Designing a minibinder against ribonuclease P protein component 2

The target, ribonuclease P protein component 2 from a Candidatus Aenigmatarchaeota archaeon: MIQQEKLKILPPILREKERYISFRIISEETIVYSDLESSIWQTLLEFYGERGLSEMSMWLVKNLYNEVKKIGVIRCNNKSVSKVIAGLGLITRLGEGRVNFKIEKVSGTIRGLRL

The starting binder, 70 residues long: VSREEVLEEFRKAVEAFRIMLEAFNEWDPSRDEDDDDDGEANREMIARANAAQDALNRYLDALEEYEREQ

Predicted complex (target, then binder):
């Protein structure tokens, strides 16, 4: 008997790859991490729904958030990069302040972001 | 700023987003390592996304100015 179920390592094409998206926030206000995380999550939830959001495997990387430079990093699966980028572009306010999200790099590694 | 100028900025923003979406369709998310950092399609996707965001902000600036003048 061949142990096919044990040997069914997902082929590379079925394993989702992670991508990192670095972005800069153009704003006159200080943006604390918790407000940023909530706004990103809420906007993407509103635009893509719970199913769409869960399929992205999206995560704002807290320890890479630079509040002084206003640079943040999102990790998501490779198939969702364009949706995350589009969703970030729809965030035009944090509270009453206008904001603009500029995409800096997309990379398979944190090193490739050159933070 | 006039109502016609606001509408023109809106049309430009819609067109910029349409172009961004075309770049997304041409970008292969399953492509391996070269597209992750410096590939032409990767840079094009980012450039068109940032251009669309710029156009949206120009429209919002025009809209806010128009509303202040009313």
């Amino acid at each position: 008997m061949i142990q096919q179920e044990k040997l069914k390592i997902l082929p590379p094409i079925l394993r989702e790859k992670e991508r990192y998206i670095s972005f800069r926030i153009i704003s006159e206000e200080t943006i604390v991490y918790s407000d940023l995380e909530s706004s990103i999550w809420q906007t993407l939830l509103e635009f893509y729904g719970e199913r769409g959001l869960s399929e992205m495997s999206m995560w704002l990387v807290k320890n890479l958030y630079n509040e002084v430079k206003k640079i943040g990093v999102i990790r998501c699966n490779n198939k969702s990069v364009s949706k995350v980028i589009a969703g970030l572009g729809l965030i035009t306010r944090l509270g009453e302040g206008r904001v603009n999200f500029k995409i800096e790099k997309v990379s398979g590694t944190i090193r490739g972001l050159r933070l | 700023v006039s109502r016609e100028e606001v509408l023109e900025e809106f049309r430009k923003a819609v067109e910029a987003f349409r172009i961004m979406l075309e770049a997304f369709n041409e970008w292969d998310p399953s492509r391996d390592e070269d597209d992750d950092d410096d590939g032409e399609a990767n840079r094009e996707m980012i450039a068109r996304a940032n251009a669309a965001q710029d156009a949206l902000n120009r429209y919002l600036d025009a809209l806010e100015e128009y509303e202040r003048e009313q």

The target site joins a helix carrying Ser82, Ile85, Gly89 and Leu90 to a strand running from Asn100 to Ser107, with Thr92, Arg93 and Arg98 in the loop between them. The binder meets it mainly with helix 2, alongside helix 1 and their connecting loop. Below, Lys17, Arg19 and all residues numbered above 70 belong to the target, and the rest to the binder. Every structure and binding outcome here comes from computation, not measurement.

1. The first variant changes Asn42 to Leu and Leu60 to Ala, both in helix 2. Asn42 grazes target Val106, while Leu60 rests against Thr92 and Arg98. The result is a predicted gain, and this becomes the best design so far. Leu42 now lies against Val106, and Ala60 only brushes Arg98. A hydrophobic partner for the valine may help, as may less bulk at 60, but the effects cannot be separated.

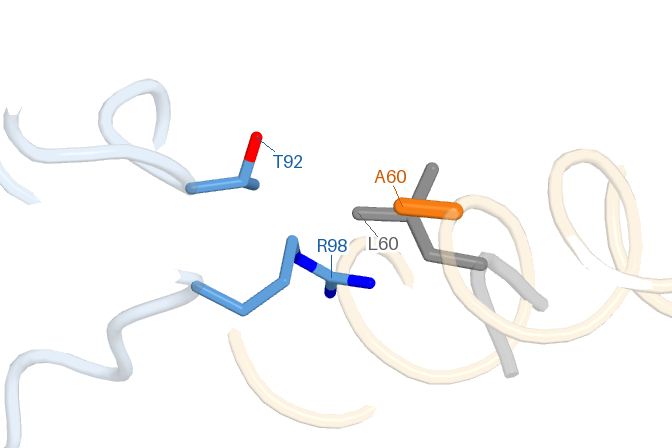
Leu60 to Ala beside Thr92 and Arg98, with the old side chain gray, the new one orange and target residues blue. The close-ups each come from a single predicted structure, whose polar contacts are dashed; the text follows the consensus of the predictions, so the two can differ.

2. In the binder's loop, Glu33 to Asn is paired with Asp34 to Lys. Glu33 skims target Lys17 and Arg19, and Asp34 has no lasting partner. Predicted affinity is about the same, so neither substitution is kept. The new residues make no stable target contact, suggesting that charge matters little here.

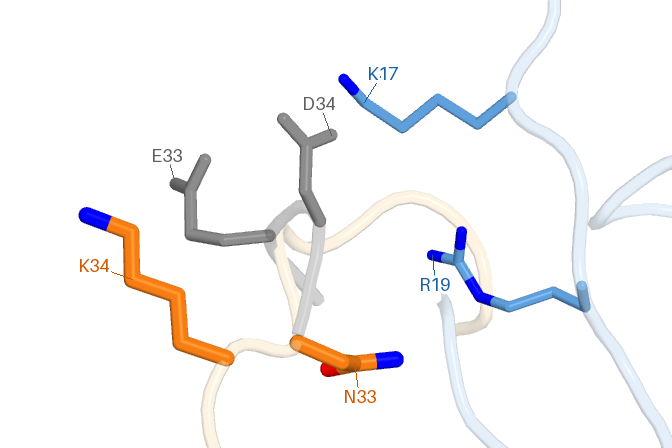
Glu33 to Asn and Asp34 to Lys, with target Lys17 and Arg19.

3. Next come Phe24 to Arg in helix 1 and Ala49 to Gly in helix 2. Phe24 covers target Ser82, Ile85 and Ala86, and Ala49 lightly meets Ile85. Predicted affinity is lower than for the best design so far. Arg24 retains only Ser82, while Gly49 still grazes Ile85. A charge may suit this largely nonpolar patch poorly, and glycine may loosen the helix.

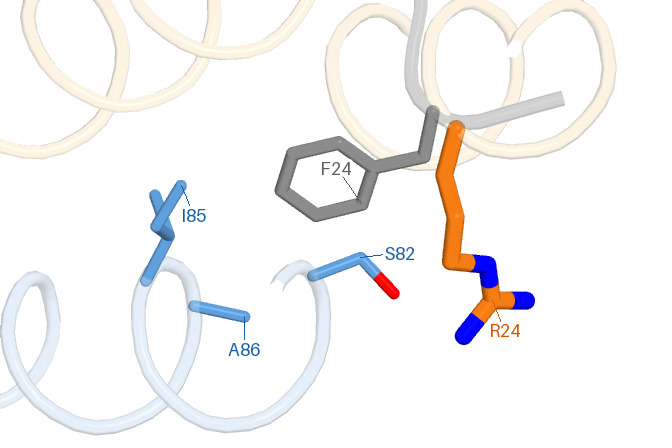
Phe24 to Arg, with target Ser82, Ile85 and Ala86.

4. This variant combines Glu33 to Asp with Glu64 to Ala. Glu33 is marginal to the interface, whereas Glu64, late in helix 2, forms salt bridges with target Arg93 and Arg98. The pair brings a predicted loss. Neither replacement holds a target contact. Since position 33 tolerated change in variant 2, the missing salt bridges are the likelier cause.

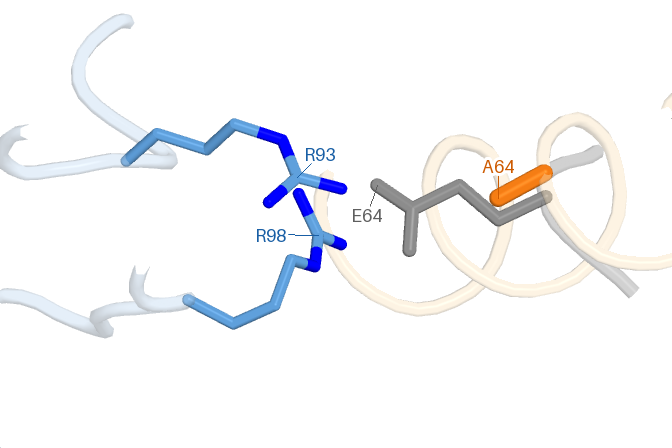
Glu64 to Ala, with target Arg93 and Arg98.

5. Phe17 to Ile in helix 1 accompanies Asp54 to Glu in helix 2. Phe17 leans on target Leu90, and Asp54 hydrogen-bonds to Asn100. Predicted affinity falls. Both contacts vanish, as do those of Leu56 with Leu90 and Phe24 with Ile85. Isoleucine may be too short to support this hydrophobic cluster, though Glu54 could also contribute.

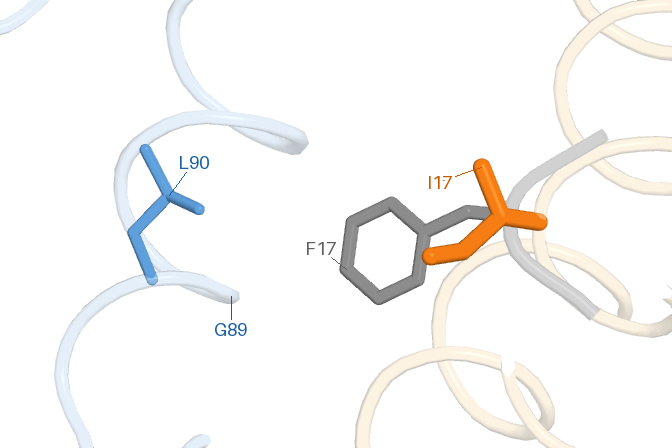
Phe17 to Ile, with target Gly89 and Leu90.

6. Two helix 2 residues change, Ile46 to Leu and Gln53 to Glu. Ile46 lies across target Ile103, Lys105 and Val106. Gln53 touches Gly89, Asn100 and Phe101 and hydrogen-bonds to the backbone of Leu88, Ile91 and Phe101. A large predicted loss follows. Leu46 keeps the same partners, but Glu53 loses the hydrogen bonds. Glutamate cannot donate to backbone carbonyls as glutamine can, and burying its charge is probably costly.

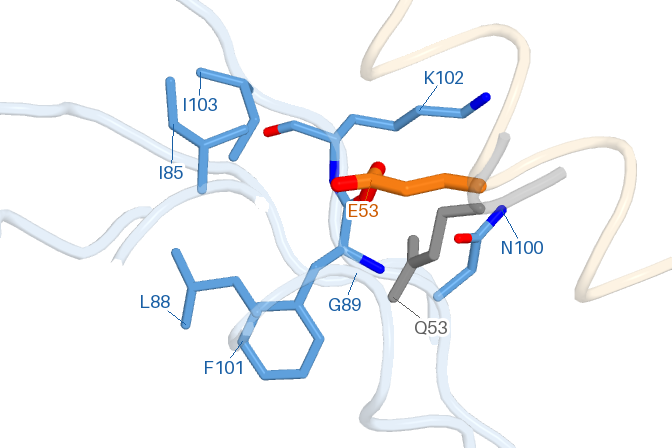
Gln53 to Glu, among target residues including Leu88, Gly89, Asn100 and Phe101.

7. Here the substitutions are Asp32 to His in the loop and Ala60 to Arg. The old residues sit lightly against target Lys17 and Arg98, respectively. Predicted affinity is lower. His32 makes a backbone hydrogen bond with Arg19 and Arg60 bonds to Thr92, but Asn57 loses its hydrogen bonds to Arg98. A long, positive side chain plausibly crowds and repels that target arginine.

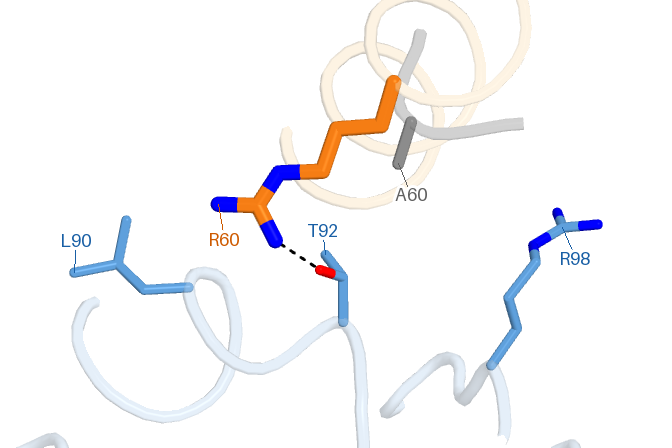
Ala60 to Arg, with target Leu90, Thr92 and Arg98.

8. Phe17 to Ala is combined with Leu56 to Glu in helix 2. Both original residues contact target Leu90, and Leu56 also reaches Thr92. The variant shows a predicted loss. Neither new side chain engages the target, and Gln53 loses its bonds to the Ile91 and Phe101 backbone. As in variant 5, uncovering Leu90 appears costly.

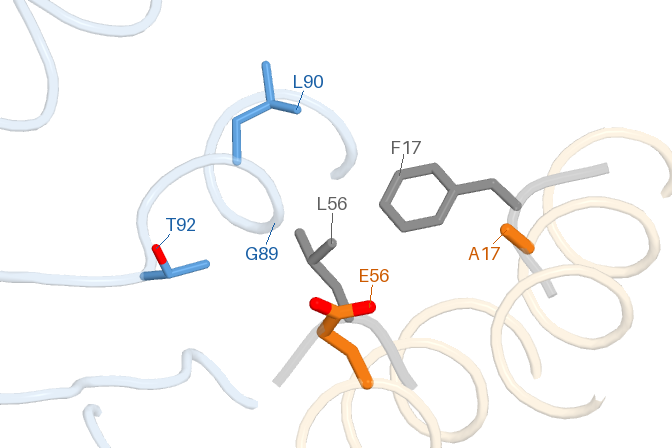
Leu56 to Glu and Phe17 to Ala, with target Gly89, Leu90 and Thr92.

9. Two acids swap lengths, Asp32 to Glu and Glu64 to Asp. Asp32 brushes target Lys17, while Glu64 pairs with Arg93 and Arg98. Predicted affinity holds roughly steady, and the best design so far stays. Glu32 adds a salt bridge to Lys17 without evident benefit. Asp64 keeps both arginines, so charge seems to matter more than length there.

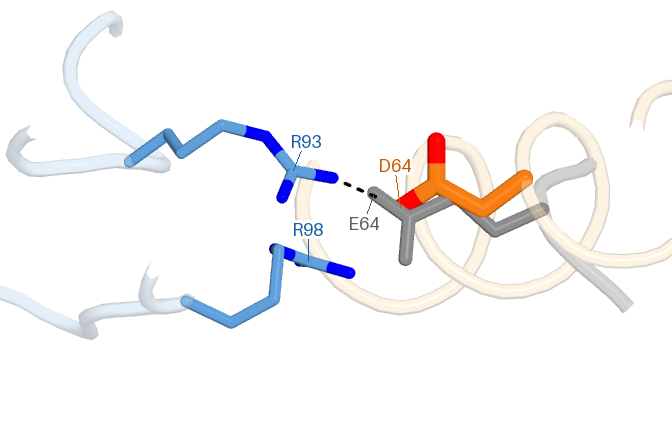
Glu64 to Asp, with target Arg93 and Arg98.

10. Asp38 to Glu in the loop comes with Asn50 to His in helix 2. Asp38 has no regular target partner. Asn50 sits against Lys102 and Ile103 and hydrogen-bonds to the Ile103 backbone. Predicted affinity drops. His50 preserves those contacts and Glu38 gains a salt bridge to Lys105, yet Ile46 loses Lys105 and Phe24 loses Ile85. The bulkier ring may shift the binder, although the contacts give no clear explanation.

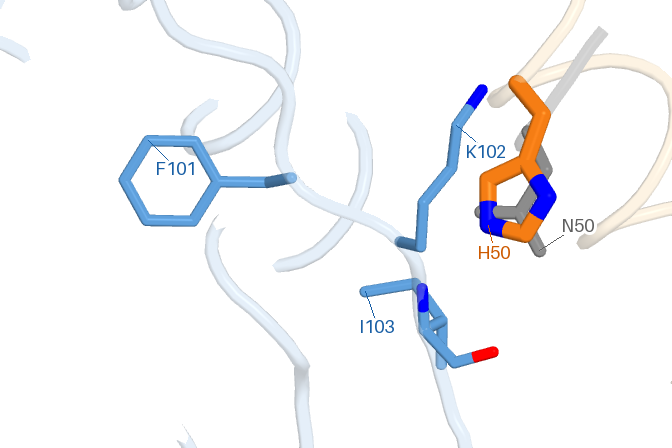
Asn50 to His, with target Phe101, Lys102 and Ile103.

11. Gln53 to Ala and Asn57 to Val alter successive turns of helix 2. Gln53 bonds to the target backbone at Leu88, Ile91 and Phe101, while Asn57 bonds to Arg98 and touches Asn100. Predicted affinity is higher, making this the best design so far, with Leu42 and Ala60 retained. Ala53 sits against Gly89, and Val57 nestles among Thr92, Arg98 and Asn100. Close nonpolar packing may outweigh hydrogen bonds that require polar groups to shed water, though neither substitution is tested alone.

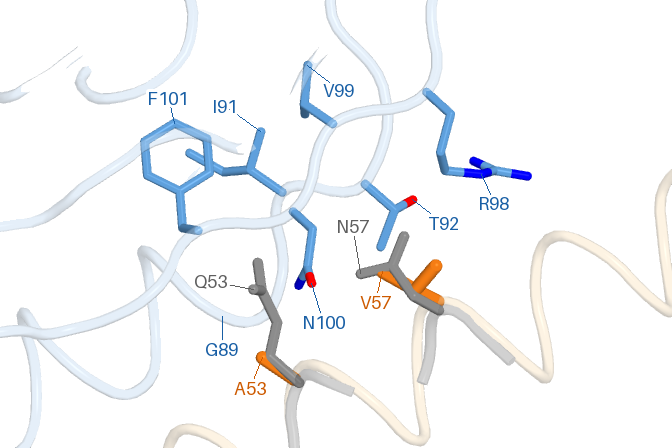
Gln53 to Ala and Asn57 to Val, with target residues including Gly89, Thr92, Arg98 and Asn100.

12. Facing the target strand, the substitutions are Ile46 to Arg and Asn50 to Leu. Ile46 contacts Ile103 and Lys105, and Asn50 bonds to the Ile103 backbone. The predicted loss is large. No reliable binding arrangement emerges, so new contacts cannot be assigned. On chemical grounds, arginine puts positive charge near Lys105, and leucine's side chain cannot hydrogen-bond to the strand.

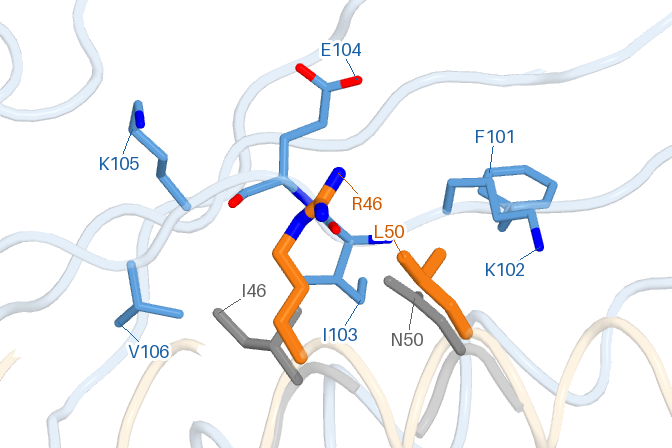
Ile46 to Arg and Asn50 to Leu, overlaid on the earlier design's pose beside target Phe101 to Val106.

13. Phe24 to Gln is paired with Asp32 to Glu. Phe24 spans target Ser82, Ile85 and Ala86, and Asp32 now grazes Arg19. Predicted affinity scarcely moves, and neither change is adopted. Gln24 hydrogen-bonds to the Ser82 backbone, Met45 picks up Ile85, and Glu32 brushes Lys17. The ring therefore seems replaceable, so the predicted loss in variant 3 may reflect arginine's charge or Gly49.

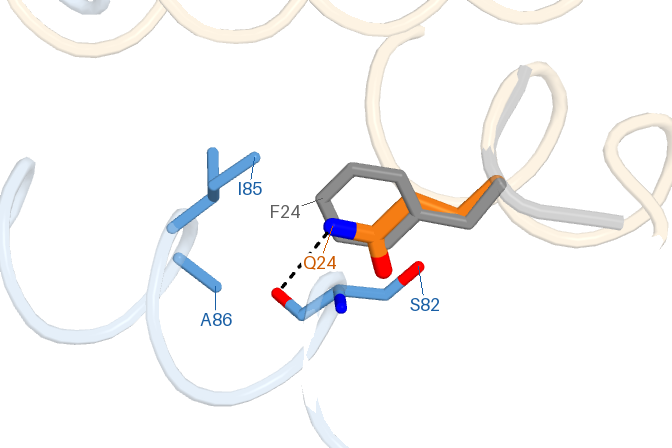
Phe24 to Gln, with target Ser82, Ile85 and Ala86.

14. Adjacent helix 2 residues change, Ala60 to Gly and Asp61 to Asn. Ala60 makes a backbone hydrogen bond with target Arg98, and Asp61 forms a salt bridge with it. This gives a predicted loss. Gly60 loses contact, Asn61 offers only a hydrogen bond, and Val57 parts from Thr92 and Arg98. Reduced charge attraction and a more flexible helix could both contribute.

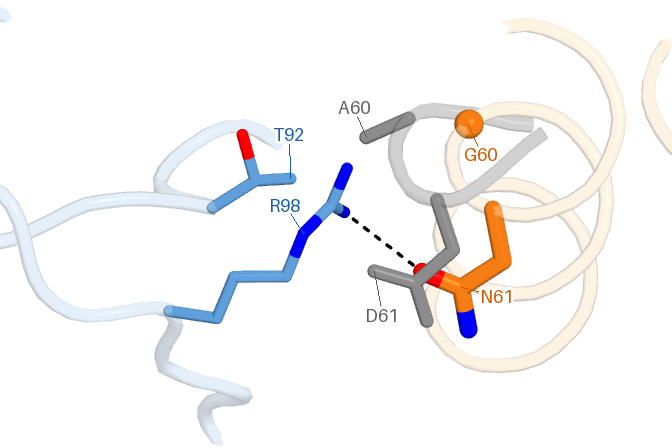
Asp61 to Asn and Ala60 to Gly, with target Thr92 and Arg98.

15. Asp32 to Asn is tried with Glu64 to Asp. Asp32 skims target Arg19, and Glu64 bridges Arg93 and Arg98. With predicted affinity essentially level, the best design so far remains. Both replacements keep these contacts, again suggesting that either acid serves at 64.

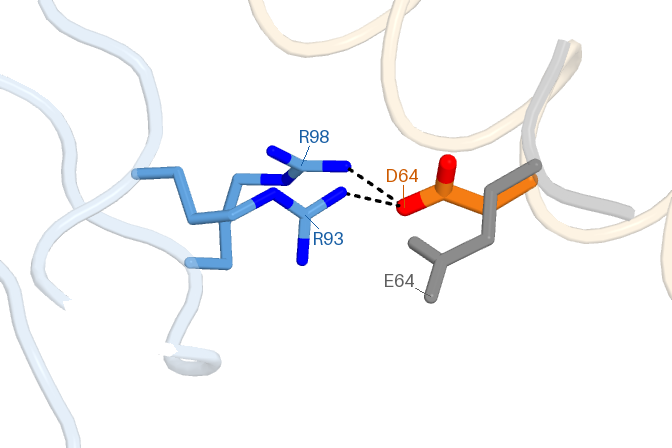
Glu64 to Asp, shown with Arg93 and Arg98 of the target.

16. This variant carries Asp36 to Glu in the loop and Ala53 to Glu. Asp36 forms a salt bridge with target Arg114, and Ala53 rests on Gly89. Predicted affinity is far lower. Glu36 loses its bridge, while Glu53 gains hydrogen bonds to Asn100 and the Phe101 backbone and a salt bridge to Lys102. Together with variant 6, this suggests that burying a carboxylate at 53 costs more than such contacts repay.

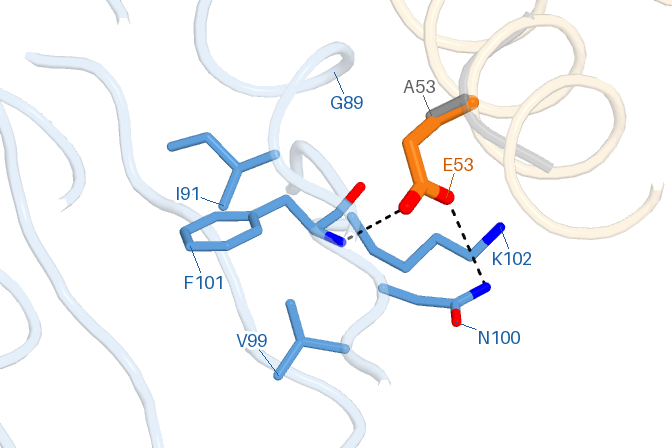
Ala53 to Glu, with target residues including Gly89, Asn100, Phe101 and Lys102.

17. Glu33 to Ala and Asp54 to Asn each remove a negative charge. Glu33 has no consistent partner, while Asp54 pairs with target Lys102. There is little change in predicted affinity, and neither is carried forward. Ala33 grazes Arg19 and Gly108, and Asn54 just reaches Asn100. The Lys102 salt bridge appears dispensable, which points toward Ile17 as the main problem in variant 5.

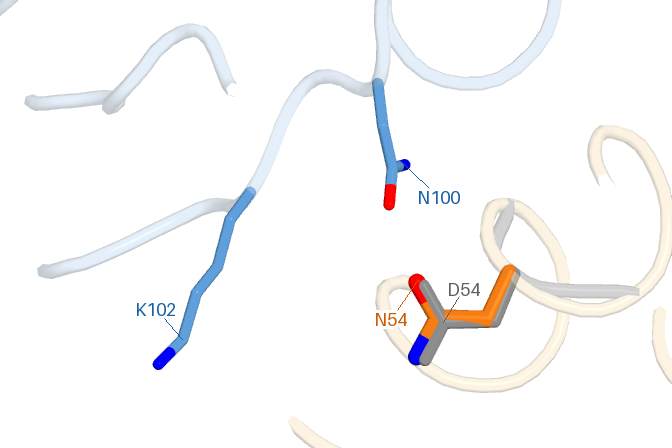
Asp54 to Asn, with target Asn100 and Lys102.

18. Ile46 to Met is combined with Leu56 to Lys. Ile46 lies against target Ile103 and Lys105, and Leu56 against Leu90 and Thr92. The outcome is a large predicted loss. Met46 keeps its partners and adds Val106. Lys56 bonds to Asn100 and the Gly89 backbone but gives up Leu90, while Ala53 loses Gly89 and Val57 loses Thr92. Charge at 56 probably disrupts this packing, although methionine may share the blame.

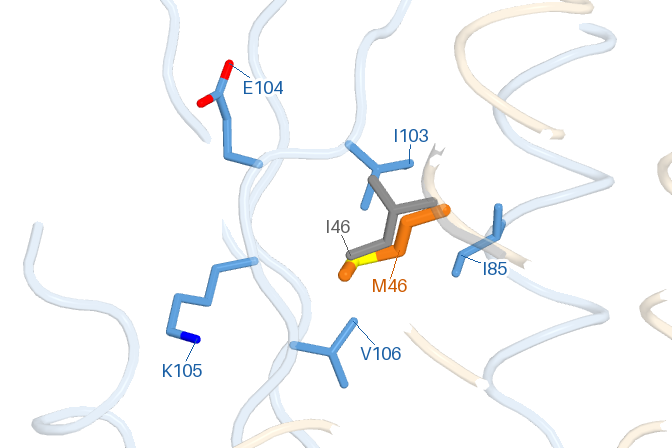
Ile46 to Met, with target Ile85 and Ile103 to Val106.

The best design overall is variant 11, which carries Asn42 to Leu, Gln53 to Ala, Asn57 to Val and Leu60 to Ala. Its interface is modelled with confidence, and its predicted affinity is far higher than that of the starting binder.

Its sequence: VSREEVLEEFRKAVEAFRIMLEAFNEWDPSRDEDDDDDGEALREMIARANAAADALVRYADALEEYEREQ

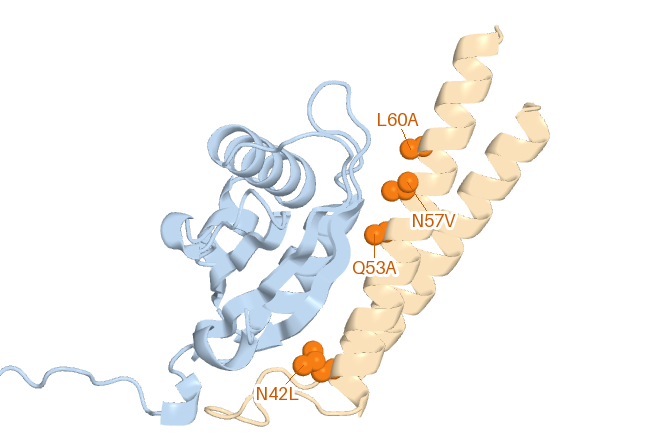
The final complex, with the target pale blue, the binder pale orange and side chains that differ from the start as orange spheres.

For this target, the predictions favor a compact, nonpolar binder face with acids at one end. Phe17 and Leu56 cover target Leu90, Ala53 fits against Gly89, Val57 lies by Thr92 and Arg98, and Ala60 stays small. Along the target strand, they favor Leu42 against Val106, Ile46 against Ile103, and Asn50 bonding to the backbone. Every replacement at 46 comes with a large predicted loss, though always alongside another suspect change. Target Arg93 and Arg98 are best met by Asp61 and either acid at 64.

Loop positions 32 to 34 look permissive, and glutamine at 24 and asparagine at 54 are tolerated. The predictions argue against charge at 53 or 56, arginine at 24, 46 or 60, a smaller side chain at 17, and glycine at 49 or 60. Because substitutions come in pairs throughout, these preferences for single positions remain inferences.